# Side-chain recognition between a minibinder and a Roadblock domain

The target is a Roadblock/LAMTOR2 domain-containing protein from Paramecium: MQNNLVLQKFLQNNPFIEGIVLMDKEGIEIIAAFQNENSKLRTGAQSLMYVVAIQQCNENLRKLSDSETKQITLVYDEWIIYFEIWTHTILIFYCNIKANIESLKQLGQDLKRILSPYNDLLEKQQK

The starting design is a minibinder of 64 residues: MNLYYVNRVVASLKKLAQAAPGLEDDAVATSEAEDDKESRKLKVIFKSKTQKVIVYLQAEKINQ

The predicted pose of the binder on its target:
């Protein structure tokens, strides 16, 4: 699972994205890639906290307006974290502050097509 | 009624912003919602003495 040439090629084409993580709805990392090995990545225990927060948000949003969350963007002073919520998974982009926020949605859709085989594997595992 | 769930959504987003390293527990939120029949967007600004985090949430209606 750590040898993912597909994501590395995607990162080469998108230098403002510093890291990509795909995780399931239980917070378990499926695949990840980063521009460099000593980058400022945030994985592991934080994944569960992301999932819990996103699921609480979805639950309350459903009651507020019959809606579900599709994207969340966190803009800090020095970086941007982008979440895209799919049926069985959550995609995370860790981005340089110079990233074009509006392009992240399109990039997420491009990556969704590329990563569709992993989604098929998740369905076989009954996740 | 709606304020109750807006506050709960904001609390969930604060939790998310704290899970990604950076946002302190004492941050105070201000929020803006673009709430029409098709537009389902929320912008929340969390501010503390040393930090500012802007959160954009985009949602879609389930029933349509």
């Amino acid at each position: 699972m750590q040898n993912n040439l597909v994501l590395q090629k995607f990162l080469q084409n998108n230098p403002f994205i510093e890291g990509i993580v795909l995780m399931d709805k239980e917070g378990i990392e499926i695949i990840a890639a980063f521009q460099n090995e000593n980058s400022k990545l945030r994985t592991g225990a934080q994944s569960l906290m992301y999932v819990v927060a996103i699921q609480q948000c979805n639950e309350n949003l459903r009651k507020l307006s019959d809606s579900e969350t599709k994207q969340i963007t966190l803009v800090y002073d020095e970086w941007i974290i982008y979440f895209e919520i799919w049926t069985h998974t959550i995609l995370i982009f860790y981005c340089n502050i110079k990233a074009n926020i509006e392009s992240l949605k399109q990039l997420g859709q491009d990556l969704k097509r590329i990563l569709s085989p992993y989604n098929d594997l998740l369905e076989k595992q009954q996740k | 009624m709606n304020l109750y769930y807006v506050n709960r959504v904001v609390a969930s987003l604060k939790k998310l912003a704290q899970a990604a390293p950076g946002l302190e527990d004492d941050a105070v939120a201000t929020s803006e919602a673009e709430d029409d029949k098709e537009s389902r967007k929320l912008k929340v600004i969390f501010k503390s003495k040393t930090q500012k985090v802007i959160v954009y949430l985009q949602a879609e209606k389930i029933n349509q």

The site combines helical surface with a strand edge. The binder's first helix lies against target residues from M49 to L64, while its third strand pairs, backbone to backbone, with the target stretch from E68 to V75.

Each mutant is made from the best design so far, the incumbent, and compared with it. All structures and effects described here are computed predictions, plausible but untested by experiment.

## The first helix and the start of the paired strand

The first replacement, K52->E, reverses the charge of a lysine on the binder's third strand that only grazes target V75, Y76 and D77. Predicted affinity is about the same, and the starting design remains the incumbent. The glutamate also makes little contact, so charge probably matters little this far out.

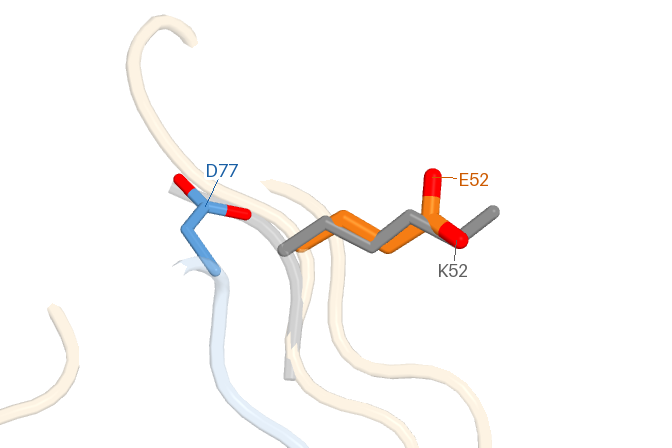
K52->E beside target D77, with the old side chain in gray, the new one in orange and the target in blue. Each close-up shows one of several predicted models, with close polar atoms joined by dashes; the text goes by what most predictions agree on, which may be fewer bonds.

Binder A19, late in the first helix, rests against target M49 and Y50. With A19->W, the mutant ranks level with the incumbent. Tryptophan meets the same two residues, which suggests room for bulk but no pocket to reward it.

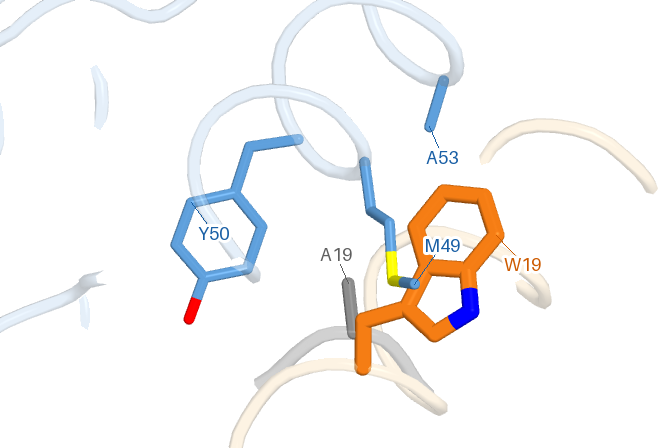
A19->W with target M49, Y50 and A53.

A19->V offers the same methionine and tyrosine a small, branched side chain. Predicted affinity hardly moves. Valine also reaches target Q46, while contacts near the start of the helix are both gained and lost, apparently without net benefit.

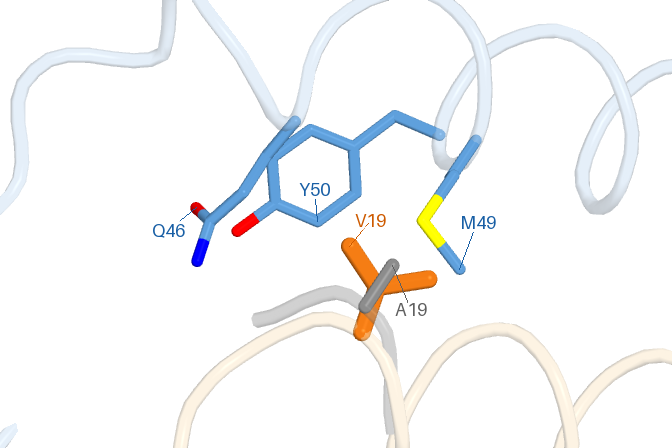
A19->V with target Q46, M49 and Y50.

Early in the helix, Y5->R replaces a binder tyrosine lying against target K63 and L64. This is expected to leave affinity much as it is. Arginine gives up K63 but still touches L64 and hydrogen-bonds to its backbone, perhaps an even exchange.

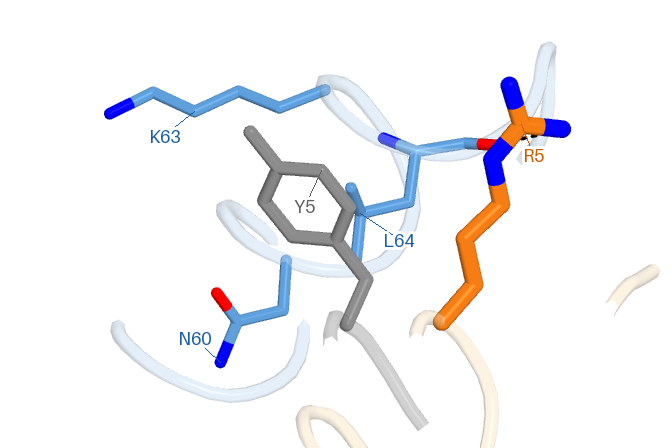
Y5->R with target N60, K63 and L64.

I54->E puts a charge on the binder's third strand, where isoleucine pairs with target V75 through the backbone. The ranking is essentially unchanged. Glutamate keeps that hydrogen bond, so the main chain seems to supply what this position contributes.

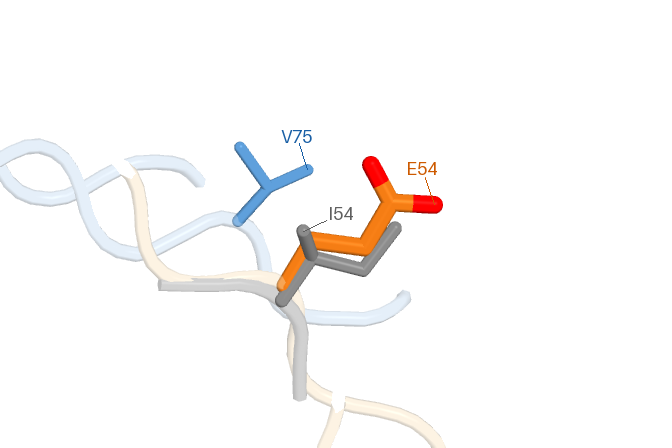
I54->E opposite target V75.

A19->G removes the binder methyl group that meets target M49 and Y50. The mutant ranks alongside the incumbent. Glycine only brushes target Q46 and Y50. Since glycine, alanine, valine and tryptophan fare alike, packing here probably contributes little.

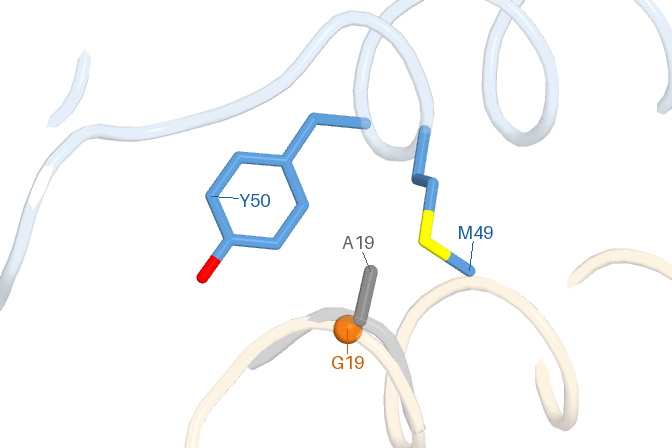
A19->G with target M49 and Y50.

## The second strand and the far end of the paired strand

R40->E reverses a charge on the binder's second strand, where arginine makes glancing contact with target S67. Predicted affinity is similar, and the starting design still stands. Glutamate hydrogen-bonds to target S65 and S67, but such bonds may only repay the cost of separating polar groups from water.

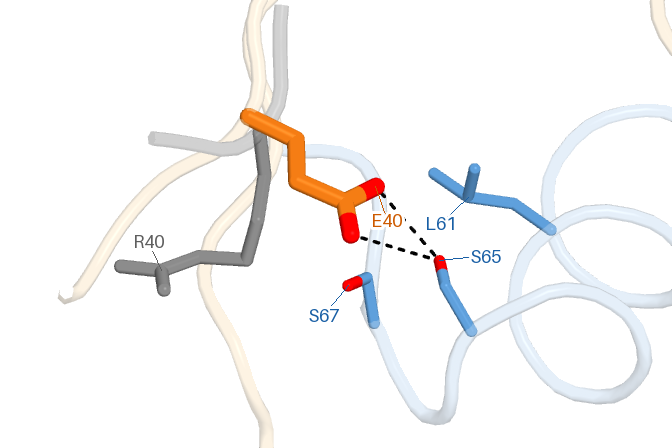
R40->E with target L61, S65 and S67.

Binder Q58 pairs with the backbone of target K70 and Q71 and hydrogen-bonds to K105. Q58->N shortens it by one methylene group. Predicted affinity is higher, and this mutant becomes the incumbent.

Asparagine preserves the pairing, loses the K105 bond and settles against Q71. Farther away, the backbones of binder A19 and A20 gain hydrogen bonds to target Q46, and binder P21 meets target Y76. The shorter amide may let the binder seat more closely, although local and distant effects cannot be separated.

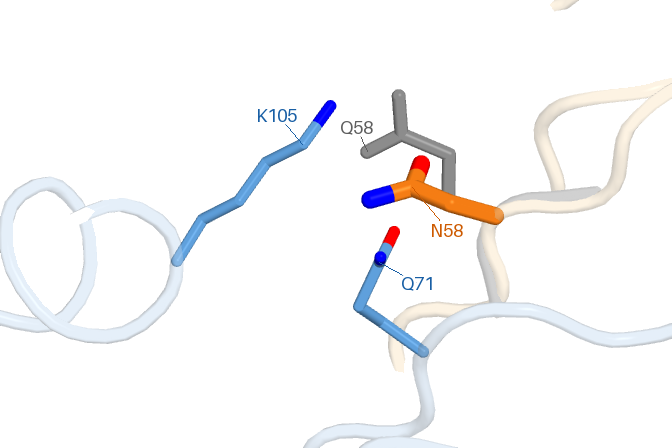
Q58->N with target Q71 and K105.

E60->Y replaces a binder glutamate that pairs with the backbone of target E68 and lies against K70. The mutant ranks lower. Both contacts survive, but elsewhere binder A20 and R40 lose hydrogen bonds to the target, while binder L13 gains contact with target C57. Accommodating the rigid ring may shift the binder unfavorably.

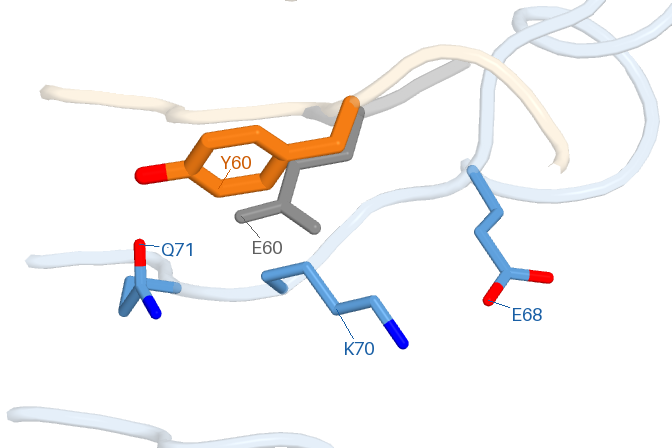
E60->Y with target E68, K70 and Q71.

E60->R instead places a positive charge beside target E68 and K70. Little change in affinity is expected, and glutamate stays. Arginine keeps both contacts. Its tolerance argues that lost negative charge alone does not explain the tyrosine result; a flexible, polar side chain may be what suits this position.

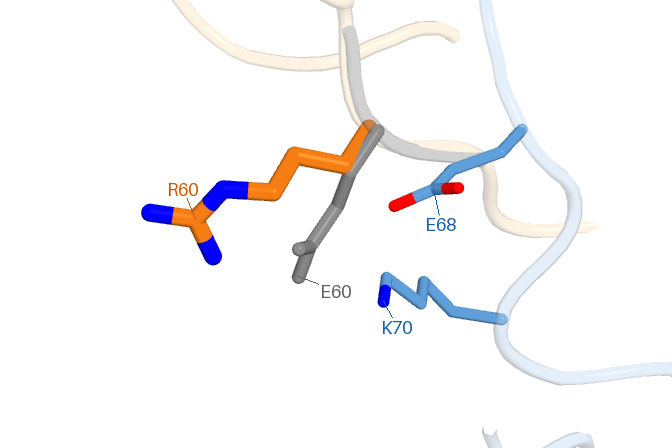
E60->R with target E68 and K70.

Binder L57 sits among target C57, L61, T69 and I72, and L57->F enlarges it. The mutant ranks about equally and is not kept. Phenylalanine touches the same residues, with some rearrangement of contacts along the first helix. This largely nonpolar patch appears to accept either hydrophobic shape.

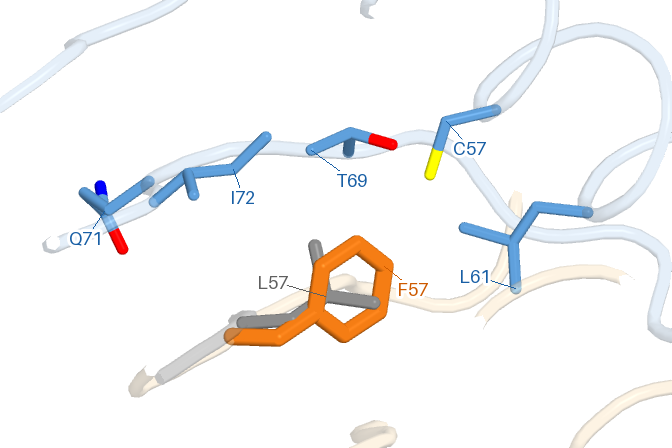
L57->F among target C57, L61, T69, Q71 and I72.

## The first helix and its adjoining loop

P21->L changes the binder loop just past the helix, where proline touches target Y76 and W79. The replacement is expected to enhance affinity and is carried forward with N58.

Leucine retains both aromatic partners, reaches target I81 and forms a hydrogen bond from its backbone to Y76. Unlike proline, it has a backbone NH and a side chain that extends freely. Either feature could explain the gain, which comes despite lost hydrogen bonds at binder S12 and R40.

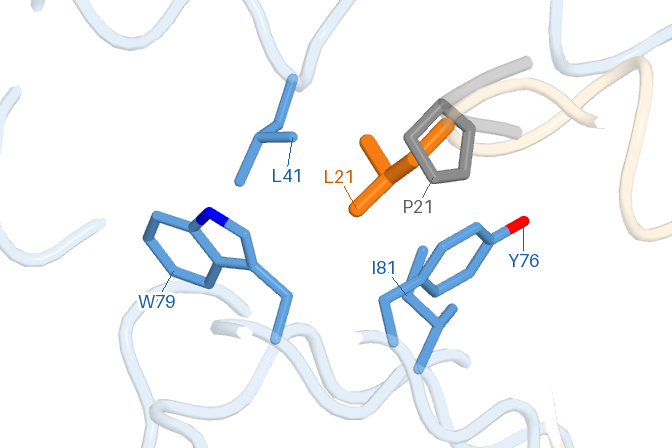
P21->L with target L41, Y76, W79 and I81.

In mid-helix, binder S12 contacts target Q56 and C57 and hydrogen-bonds to the C57 backbone. S12->A removes its hydroxyl. Predicted affinity holds steady, and serine is retained. Alanine keeps both neighbors without the bond, suggesting that the hydroxyl is dispensable.

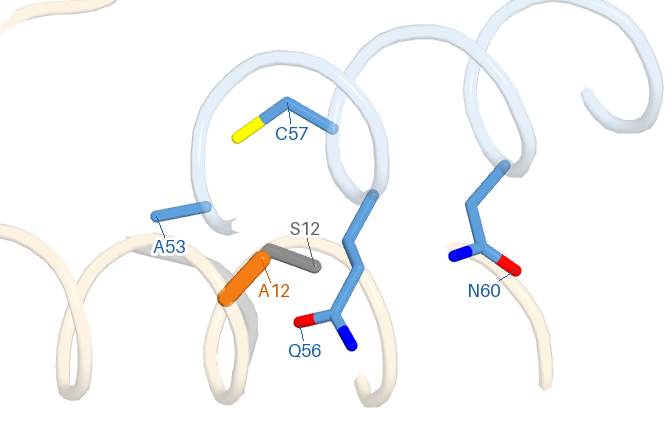
S12->A with target A53, Q56, C57 and N60.

K15->Q neutralizes a binder lysine that only skims target A53 and Q56 in the incumbent. The two designs rank about the same, so lysine stays. Glutamine lies more closely against A53, but this small contact probably adds little.

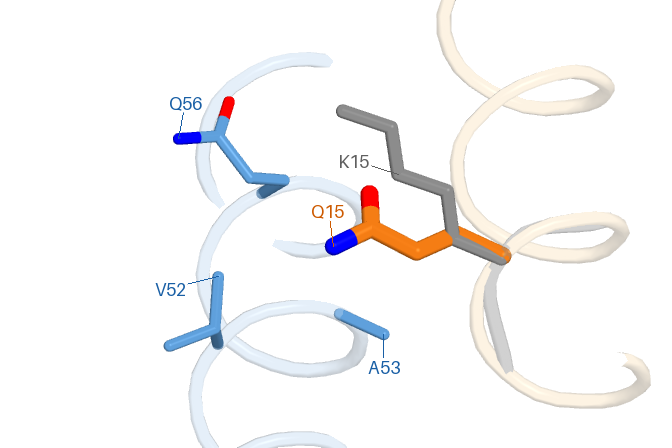
K15->Q with target V52, A53 and Q56.

## The surface around target L61

L57->K introduces a charge where the binder leucine meets target C57, L61, T69 and I72. Predicted affinity is lower. Lysine reaches the same neighbors, but binder L13 loses contact with target I72, and binder A17 and A20 lose backbone hydrogen bonds. Since phenylalanine is tolerated, the likely cost is placing a charged amine in nonpolar surroundings.

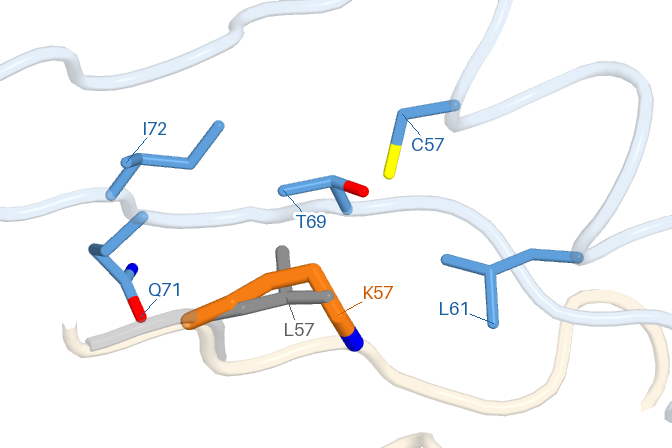
L57->K among target C57, L61, T69, Q71 and I72.

In the incumbent, binder R40 rests against target L64. R40->F exchanges its charged side chain for an aromatic one. The mutant ranks higher and becomes the incumbent. Phenylalanine spreads over target L61, L64 and S65. Covering the two leucines plausibly provides a hydrophobic gain that the earlier glutamate, with its bonds to serines, could not.

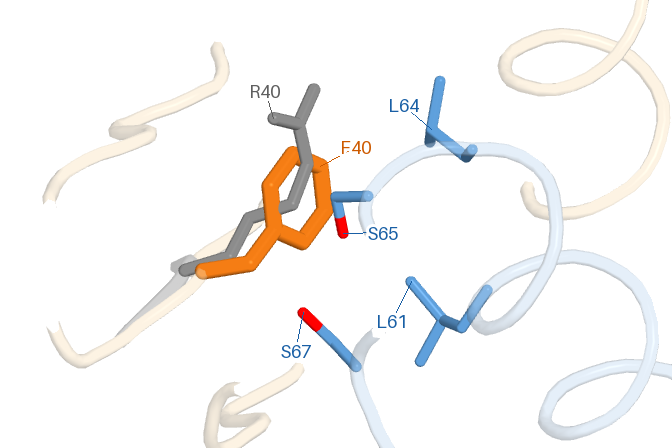
R40->F with target L61, L64, S65 and S67.

## The whole interface

The best design carries P21->L/R40->F/Q58->N. It ranks far higher than the starting design, and its interface is predicted with confidence.

Its sequence is: MNLYYVNRVVASLKKLAQAALGLEDDAVATSEAEDDKESFKLKVIFKSKTQKVIVYLNAEKINQ

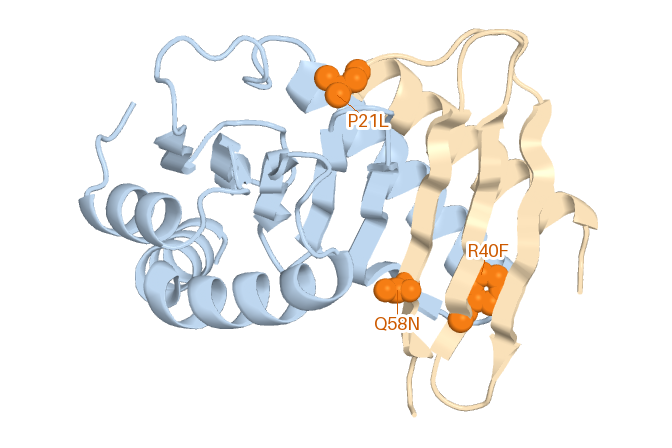
The final complex, with the target in pale blue, the binder in pale orange and the side chains that differ from the start as orange spheres.

The predictions favor a binder that pairs with the target's strand edge and covers the nonpolar surface beside it. Binder positions 54, 56, 58, 60 and 62 supply the backbone pairing. Binder V9, L13 and L16 form the helix's hydrophobic face, with L16 nestled among target Y50, A53, I54, I72, L74 and F83, although no mutant tests these three.

Among the side chains compared, the predictions favor leucine at binder position 21 against target Y76, W79 and I81, phenylalanine at 40 over target L61 and L64, and asparagine at 58 beside target Q71. Binder position 57 suits leucine or phenylalanine, and 60 suits glutamate or arginine. Binder positions 5, 12, 15, 19, 52 and 54 tolerate the replacements tried without rewarding them. The choices to avoid, both expected to reduce affinity, are lysine in the nonpolar site at 57 and tyrosine at 60.